# Editing a helical minibinder against a Spo0E family phosphatase

The starting design is a 70-residue minibinder that lays its second and third helices against a helical surface of a bacterial aspartyl-phosphate phosphatase of the Spo0E family.

Target sequence: MACEKNCGSEIIMIENDEQLTRAQQAIVNLQKILLEARKIHSAEEYRAMSEQILLEIQQREHEIIAYLSKKKTEITVV

Starting design: SEEEVRRAKREVLEAFDELDRRVPRGRVRLRREIRWLARFLRRLAKVLSPELLADLIKVIAGVAKRLAAQ

Predicted complex (target, then binder):
């Protein structure tokens, strides 16, 4: 039962700054898609699809935070 | 390219058709979600730039994969 988390979909692993930049651009593009969707869909259709796009944005943000939380070489104060 | 984007769109829509065939008729909400996502893609494809459409296709393909795993 451990497969309900997103473990089976490690589609994007950010390992370097270039991949970070692409993830940031993906978020911007998803936001632009939401703006277009708001213009052309009914409220019910937009609500249903925006949730999926927002989940993708959250996933990309999670990956970015994980990457930025890693240190190349940790320097301890001690 | 525009050709690669059109092919990717067709493949995702075919995946949704396959999902619709597999979903039992009693799963009304799931079938509705599948059809709404397909319509969403078709409508946005008419107004999105190729770059944005490619990103939308990736999102919807991921949703299709998750639905197929259920």
């Amino acid at each position: 039962m451990a497969c309900e988390k997103n473990c089976g979909s490690e589609i994007i692993m950010i390992e370097n700054d270039e991949q970070l930049t692409r993830a940031q651009q993906a978020i911007v593009n998803l936001q632009k898609i939401l703006l277009e969707a708001r213009k052309i869909h009914s409220a019910e259709e937009y609500r249903a699809m925006s949730e999926q796009i927002l989940l993708e944005i959250q996933q990309r943000e999670h990956e970015i935070i994980a990457y930025l939380s890693k240190k190349k070489t940790e320097i301890t104060v001690v | 390219s525009e050709e690669e984007v059109r092919r990717a769109k067709r493949e995702v829509l075919e995946a949704f058709d396959e999902l619709d065939r597999r979903v039992p008729r009693g799963r009304v909400r799931l079938r509705r979600e599948i059809r709404w996502l397909a319509r969403f893609l078709r409508r946005l494809a008419k107004v999105l730039s190729p770059e944005l459409l490619a990103d939308l296709i990736k999102v919807i393909a991921g949703v299709a994969k998750r639905l197929a795993a259920q």

Binder residues F40, L44, L48, L52 and L56 cover a largely hydrophobic patch formed by target I33, A37, I40, M49 and I53. Around it, binder R39 and R43 form salt bridges with target E45, while binder D55 and R66 hydrogen-bond to target N29 and Q52, respectively.

All structures and binding outcomes here come from computed predictions of the interface, and none is measured. Each variant is built from and compared with the parent, the best design up to that point.

## 1. R66→K

R66→K, in helix 3, leaves computed binding about the same. The arginine hydrogen-bonds to target Q52, whereas the shorter lysine finds no lasting partner. That peripheral bond appears to contribute little, and the starting design remains the parent.

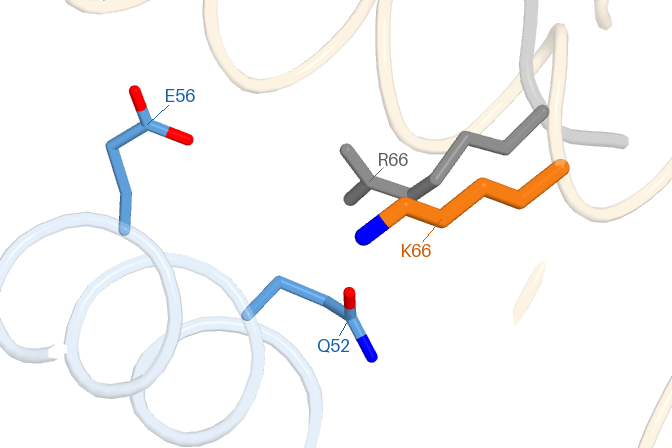
R66→K near target Q52 and E56, with the old side chain in gray, the new one in orange and target residues in blue. These views use one predicted model apiece and draw its polar contacts as dashes; a bond that most other predictions lack is treated as absent in the text.

## 2. R43→S + V59→H

With R43→S + V59→H, the variant is expected to be a weaker binder and is set aside. In the parent, binder R43 touches target I40 and pairs with E45, while binder V59 rests against target I53 and E56. The variant cannot be placed reliably on the target. Serine lacks arginine's reach and charge, and histidine is bulkier and more polar than valine, so either edit could be responsible.

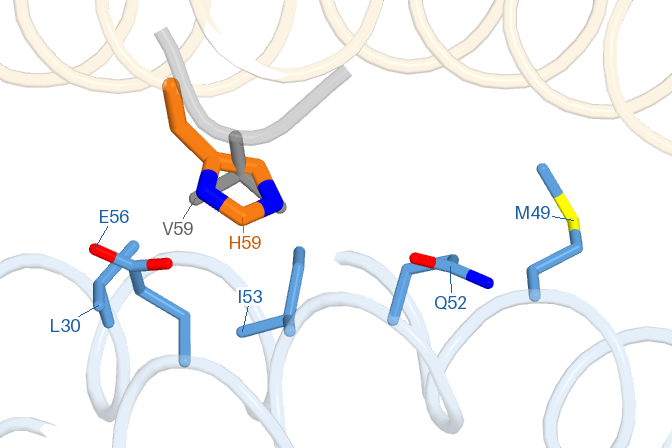
V59→H among target L30, M49, Q52, I53 and E56.

## 3. F40→M + L44→Y

The predicted effect of F40→M + L44→Y, both in helix 2, is negative, and neither is kept. Binder F40 spans target A37, H41, M49 and I53, of which methionine retains only M49. The tyrosine reaches target M49 and hydrogen-bonds to H41, but gives up leucine's contact with E36. Other losses include binder L48 against target I33 and the salt bridge from binder R39 to target E45. The new bond apparently cannot offset the disturbed packing.

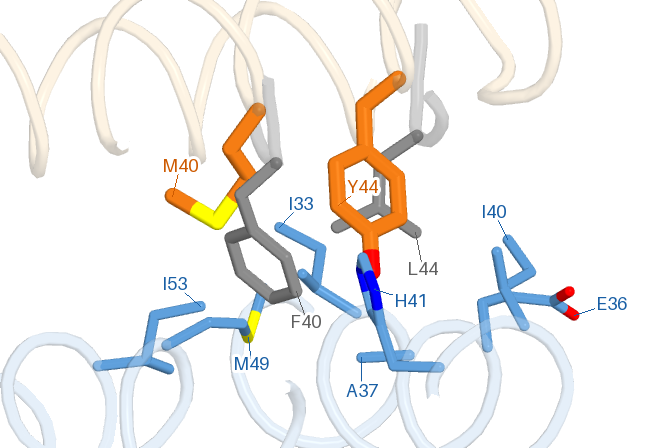
F40→M + L44→Y beside target A37, I40, H41, M49 and I53.

## 4. L37→H

L37→H, in helix 2, is expected to give a much stronger binder, which becomes the parent. The leucine lies against target M49, while the histidine makes no persistent contact in this model. The local contacts do not explain so large a gain, though a more polar residue here may change how the helix settles.

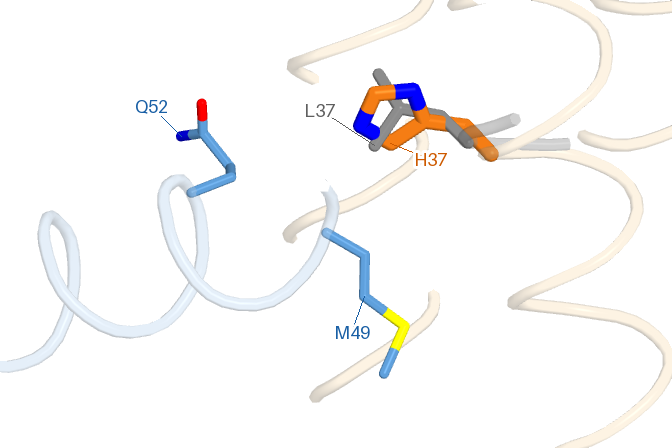
L37→H near target M49 and Q52.

## 5. L44→M

L44→M is predicted to be harmless but brings no clear gain, so the parent stands. In this parent, binder L44 touches target E36, A37, I40 and H41. The longer, flexible methionine keeps these neighbors and also reaches target I33, suggesting that either side chain fills the site adequately.

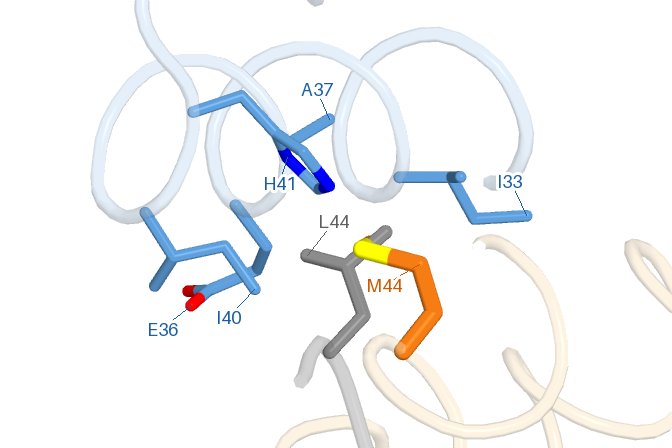
L44→M among target I33, E36, A37, I40 and H41.

## 6. L48→F + E51→D

Computed binding goes down sharply with L48→F + E51→D, and the pair is dropped. Binder L48, in the loop between helices 2 and 3, sits against target I33 and E36, and binder E51 hydrogen-bonds to target N29. The variant's placement is too uncertain to assign contacts. The ring may crowd the leucine site, or aspartate may fall short of its partner, but the two effects cannot be separated.

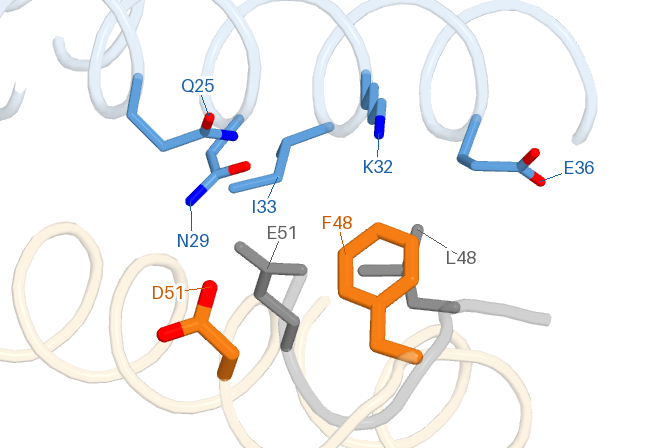
L48→F + E51→D beside target Q25, N29, K32, I33 and E36.

## 7. R43→L

R43→L is predicted to be very harmful and is not kept. From helix 2, the parent's arginine hydrogen-bonds to the backbone of target I40, leans on H41 and pairs with E45. With leucine, no dependable binding arrangement emerges. A short hydrocarbon can supply neither polar interaction, which probably accounts for the loss.

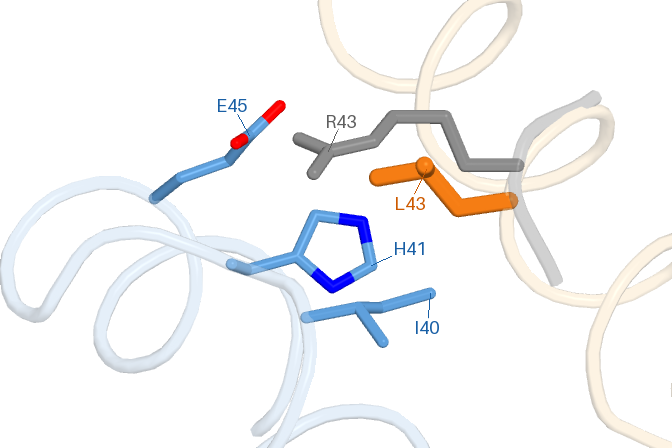
R43→L near target I40, H41 and E45, with the variant superimposed on the parent's pose.

## 8. L56→Q

For L56→Q, in helix 3, the predicted effect is strongly negative, so leucine stays. Binder L56 meets target I33 within the hydrophobic patch. The variant docks differently, its glutamine only grazing target Q25 and N29. Burying an amide without hydrogen-bond partners is costly, which may disfavor the original arrangement.

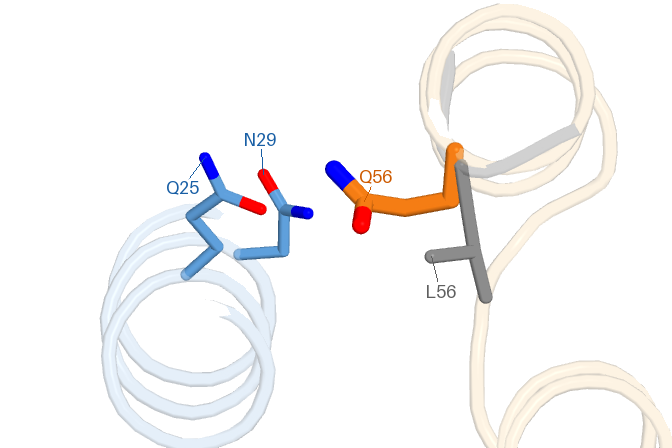
L56→Q near target Q25 and N29, with the parent superimposed on the new pose.

## 9. L44→M + G62→K

With L44→M + G62→K, computed binding goes up, and both edits enter the parent. Methionine again adds target I33 to the leucine's contacts. Where glycine in helix 3 had no regular partner, lysine reaches target E10 and forms a salt bridge with E56, despite the positive charge of nearby target R60. Binder L56 also picks up target I53. Since L44→M alone changes little in the same parent, the lysine is the likely source of the gain, though the edits may cooperate.

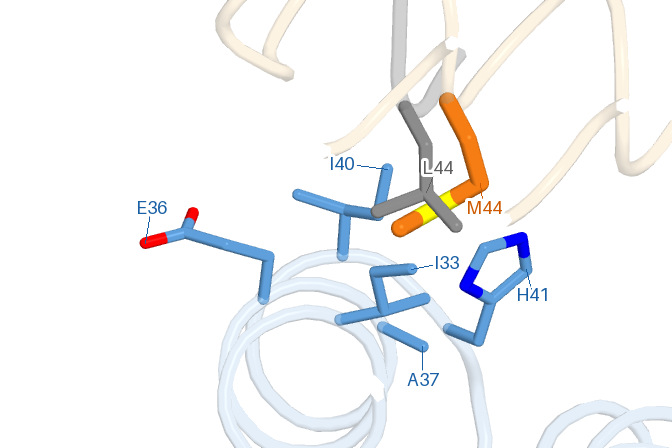
L44→M in the double variant, among target I33, E36, A37, I40 and H41.

## 10. L56→G

L56→G is expected to make a much weaker binder and is discarded. The leucine bridges target I33 and I53, whereas glycine scarcely reaches I33. The hydrogen bond from binder E51 to target N29 also disappears. Removing the side chain probably leaves a cavity, and glycine may loosen the helix as well.

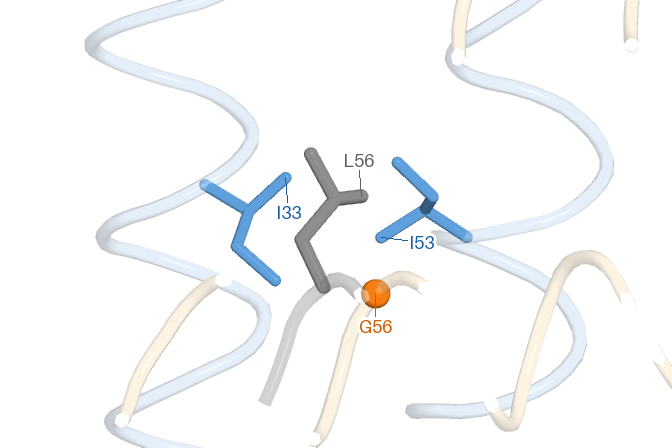
L56→G opposite target I33 and I53.

## 11. M44→F

M44→F sends computed binding far down, and methionine is retained. Phenylalanine keeps target I33, E36, A37 and I40 but loses H41. Binder R43 loses its bonds to the target's I40 backbone and E45, and binder L48 parts from target E36. A rigid ring seems to displace neighbors where leucine and methionine fit, a reading consistent with the tyrosine in variant 3.

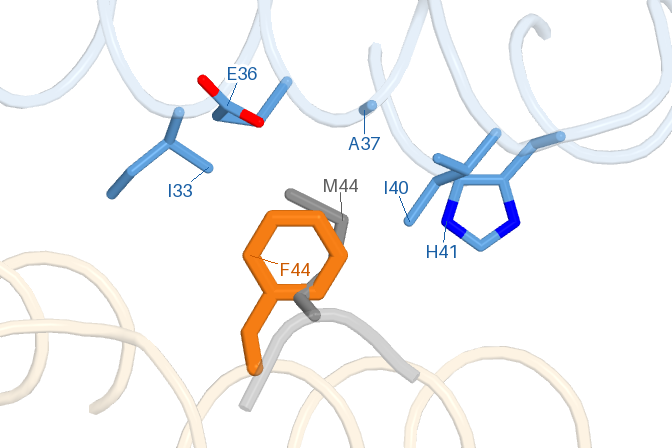
M44→F among target I33, E36, A37, I40 and H41.

## 12. L56→H

The predicted effect of L56→H is large and negative, leaving the parent unchanged. Histidine still meets target I33 but no longer I53, and a new contact between binder R43 and target H41 does not compensate. Together with glutamine and glycine, this suggests that the position needs both bulk and a nonpolar surface.

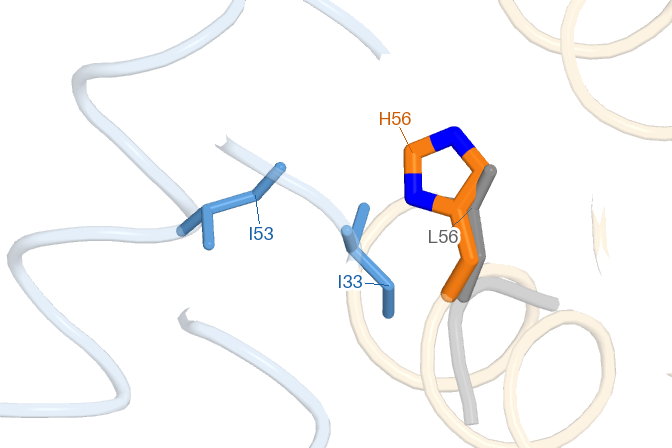
L56→H opposite target I33 and I53.

## 13. L52→E

L52→E, in helix 3, has a roughly neutral predicted effect and is not adopted. Leucine touches target N29, K32 and I33, while glutamate keeps N29 and forms a salt bridge with K32. The binder shifts: among other changes, its R32 pairs with target E44 and its F40 reaches target I33, while its R43 loses the bonds to target I40 and E45. Gains and losses appear to cancel.

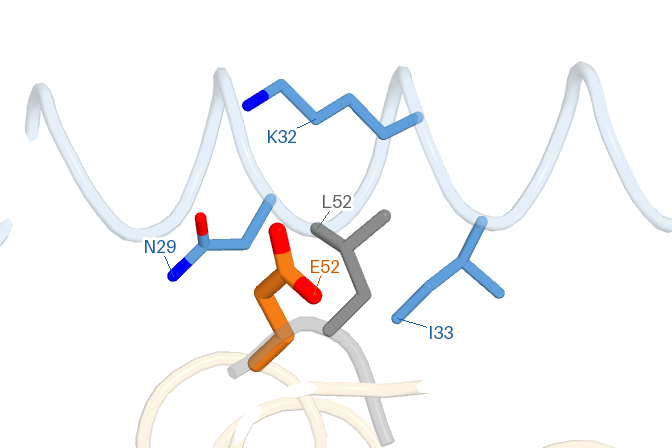
L52→E beside target N29, K32 and I33.

## 14. W36→L

Computed binding holds about level with W36→L, so the parent stays. The tryptophan in helix 2 covers target A48 and M49, and leucine keeps only M49. The large indole ring thus seems dispensable at this edge of the interface.

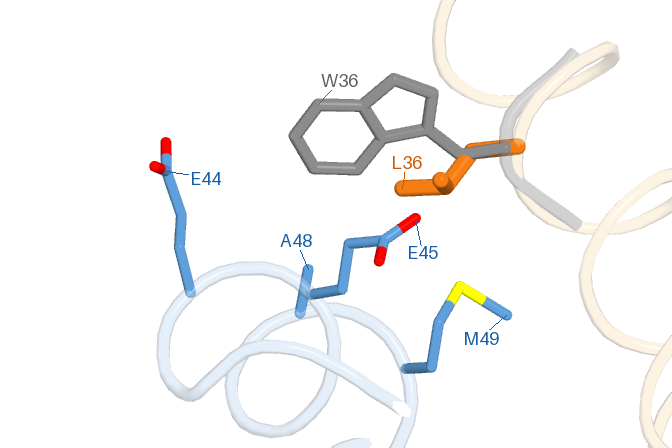
W36→L near target E44, E45, A48 and M49.

## 15. W36→R

W36→R is predicted to be helpful, and the variant becomes the parent. Arginine exchanges tryptophan's contacts with target A48 and M49 for a salt bridge with E45, while binder R43 gives up its own bridge to that glutamate. Because leucine here makes little difference, the gain plausibly comes from placing a positive charge beside the acidic target pair E44 and E45.

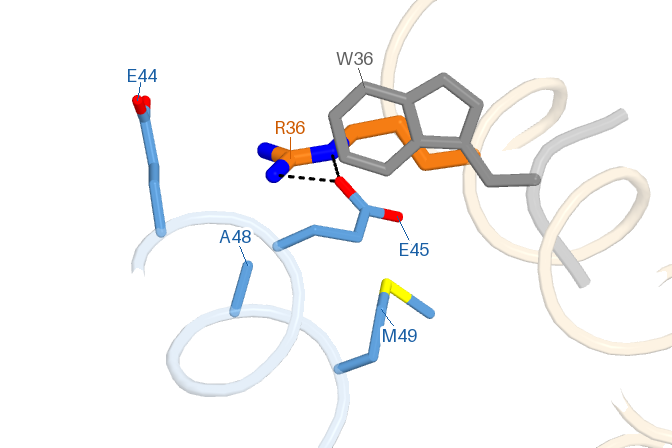
W36→R near target E44, E45, A48 and M49.

## 16. L48→Q

The loop edit L48→Q is predicted to be highly harmful and is rejected. Glutamine touches target I33 and E36 just as leucine does, but its surroundings change. Binder M44 loses target I40 and H41, binder R36 loses its salt bridge, and binder K58 approaches the similarly charged target R22. New contacts from binder V47 and D55 do not make up for this. A polar amide probably suits the hydrophobic patch poorly, even when it reaches the same neighbors.

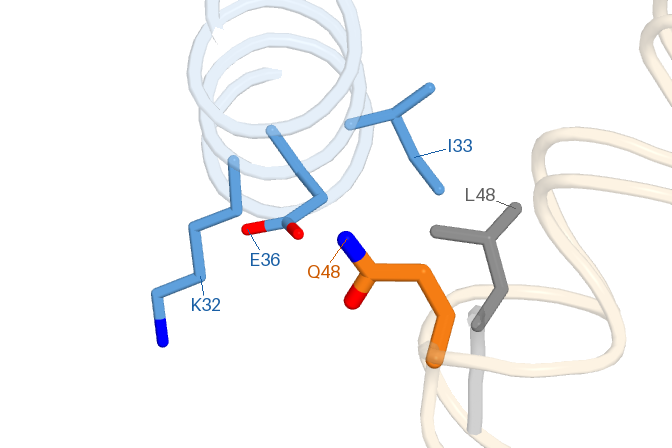
L48→Q beside target K32, I33 and E36.

## 17. E4→F

E4→F makes no appreciable difference to computed binding and is not carried forward. The position lies in helix 1, outside the binding face, and neither side chain engages the target consistently.

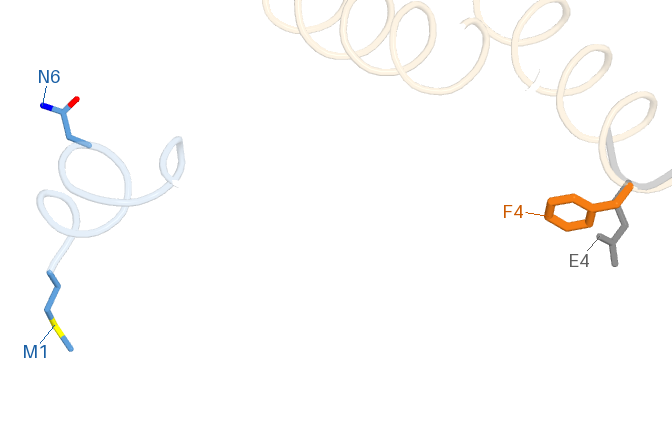
E4→F with target M1 and N6.

## 18. R7→K + K58→R

Together, R7→K + K58→R are predicted to be harmless, with no benefit that would replace the parent. Binder position 7, in helix 1, has no stable target partner before or after. In helix 3, binder K58 only brushes target E10, and arginine makes no lasting contact. Both edits preserve charge at positions that appear to carry little of the interface.

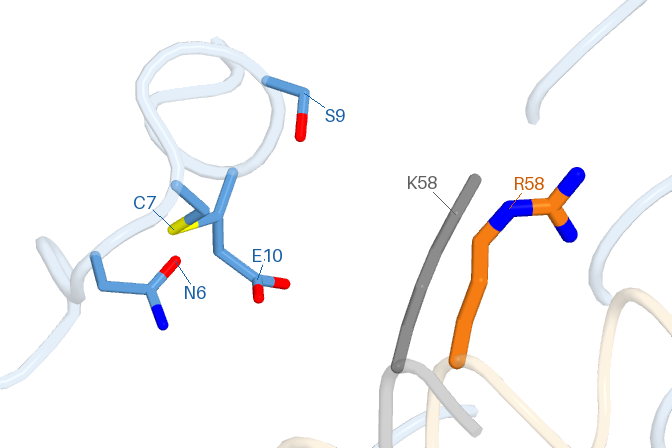
K58→R with target N6, C7, S9 and E10.

## What this target wants from a binder

The best design overall is variant 15, which carries W36→R + L37→H + L44→M + G62→K. Its interface is modelled with confidence, and it is expected to be a much stronger binder than the start.

Final design: SEEEVRRAKREVLEAFDELDRRVPRGRVRLRREIRRHARFLRRMAKVLSPELLADLIKVIAKVAKRLAAQ

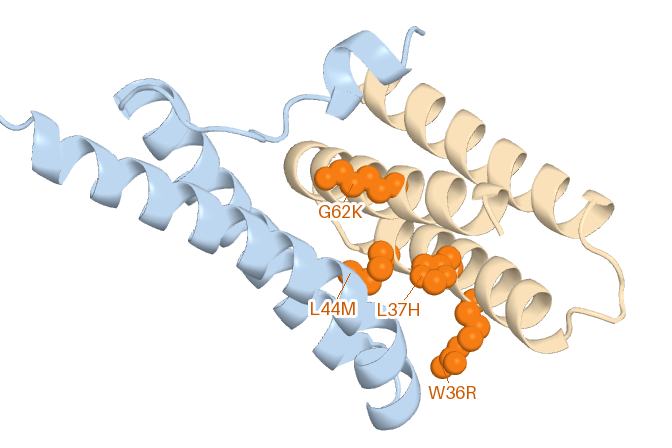
The final complex, with the target in pale blue, the binder in pale orange and side chains that differ from the start as orange spheres.

The predictions favor a closely fitted nonpolar center over target I33, A37, I40, M49 and I53. On the binder, this means leucine at 48 and 56 and methionine or leucine at 44. Binder F40 also spans this patch, although it is never edited alone. Histidine is strongly preferred to leucine at binder position 37. It touches target M49 in the final model, but its advantage remains unexplained.

At the rim, the predictions favor long, positively charged side chains: binder R36 for target E45, binder R43 for the backbone of target I40 and the neighboring H41, and probably binder K62 for target E56. Binder E51 and D55 supply hydrogen bonds to target N29, while binder positions 4, 7, 52, 58 and 66 tolerate the edits tried.

The binder edits to avoid, by these predictions, are a polar residue or glycine at 56, glutamine at 48, an aromatic ring at 44, and a shorter, uncharged replacement for R43.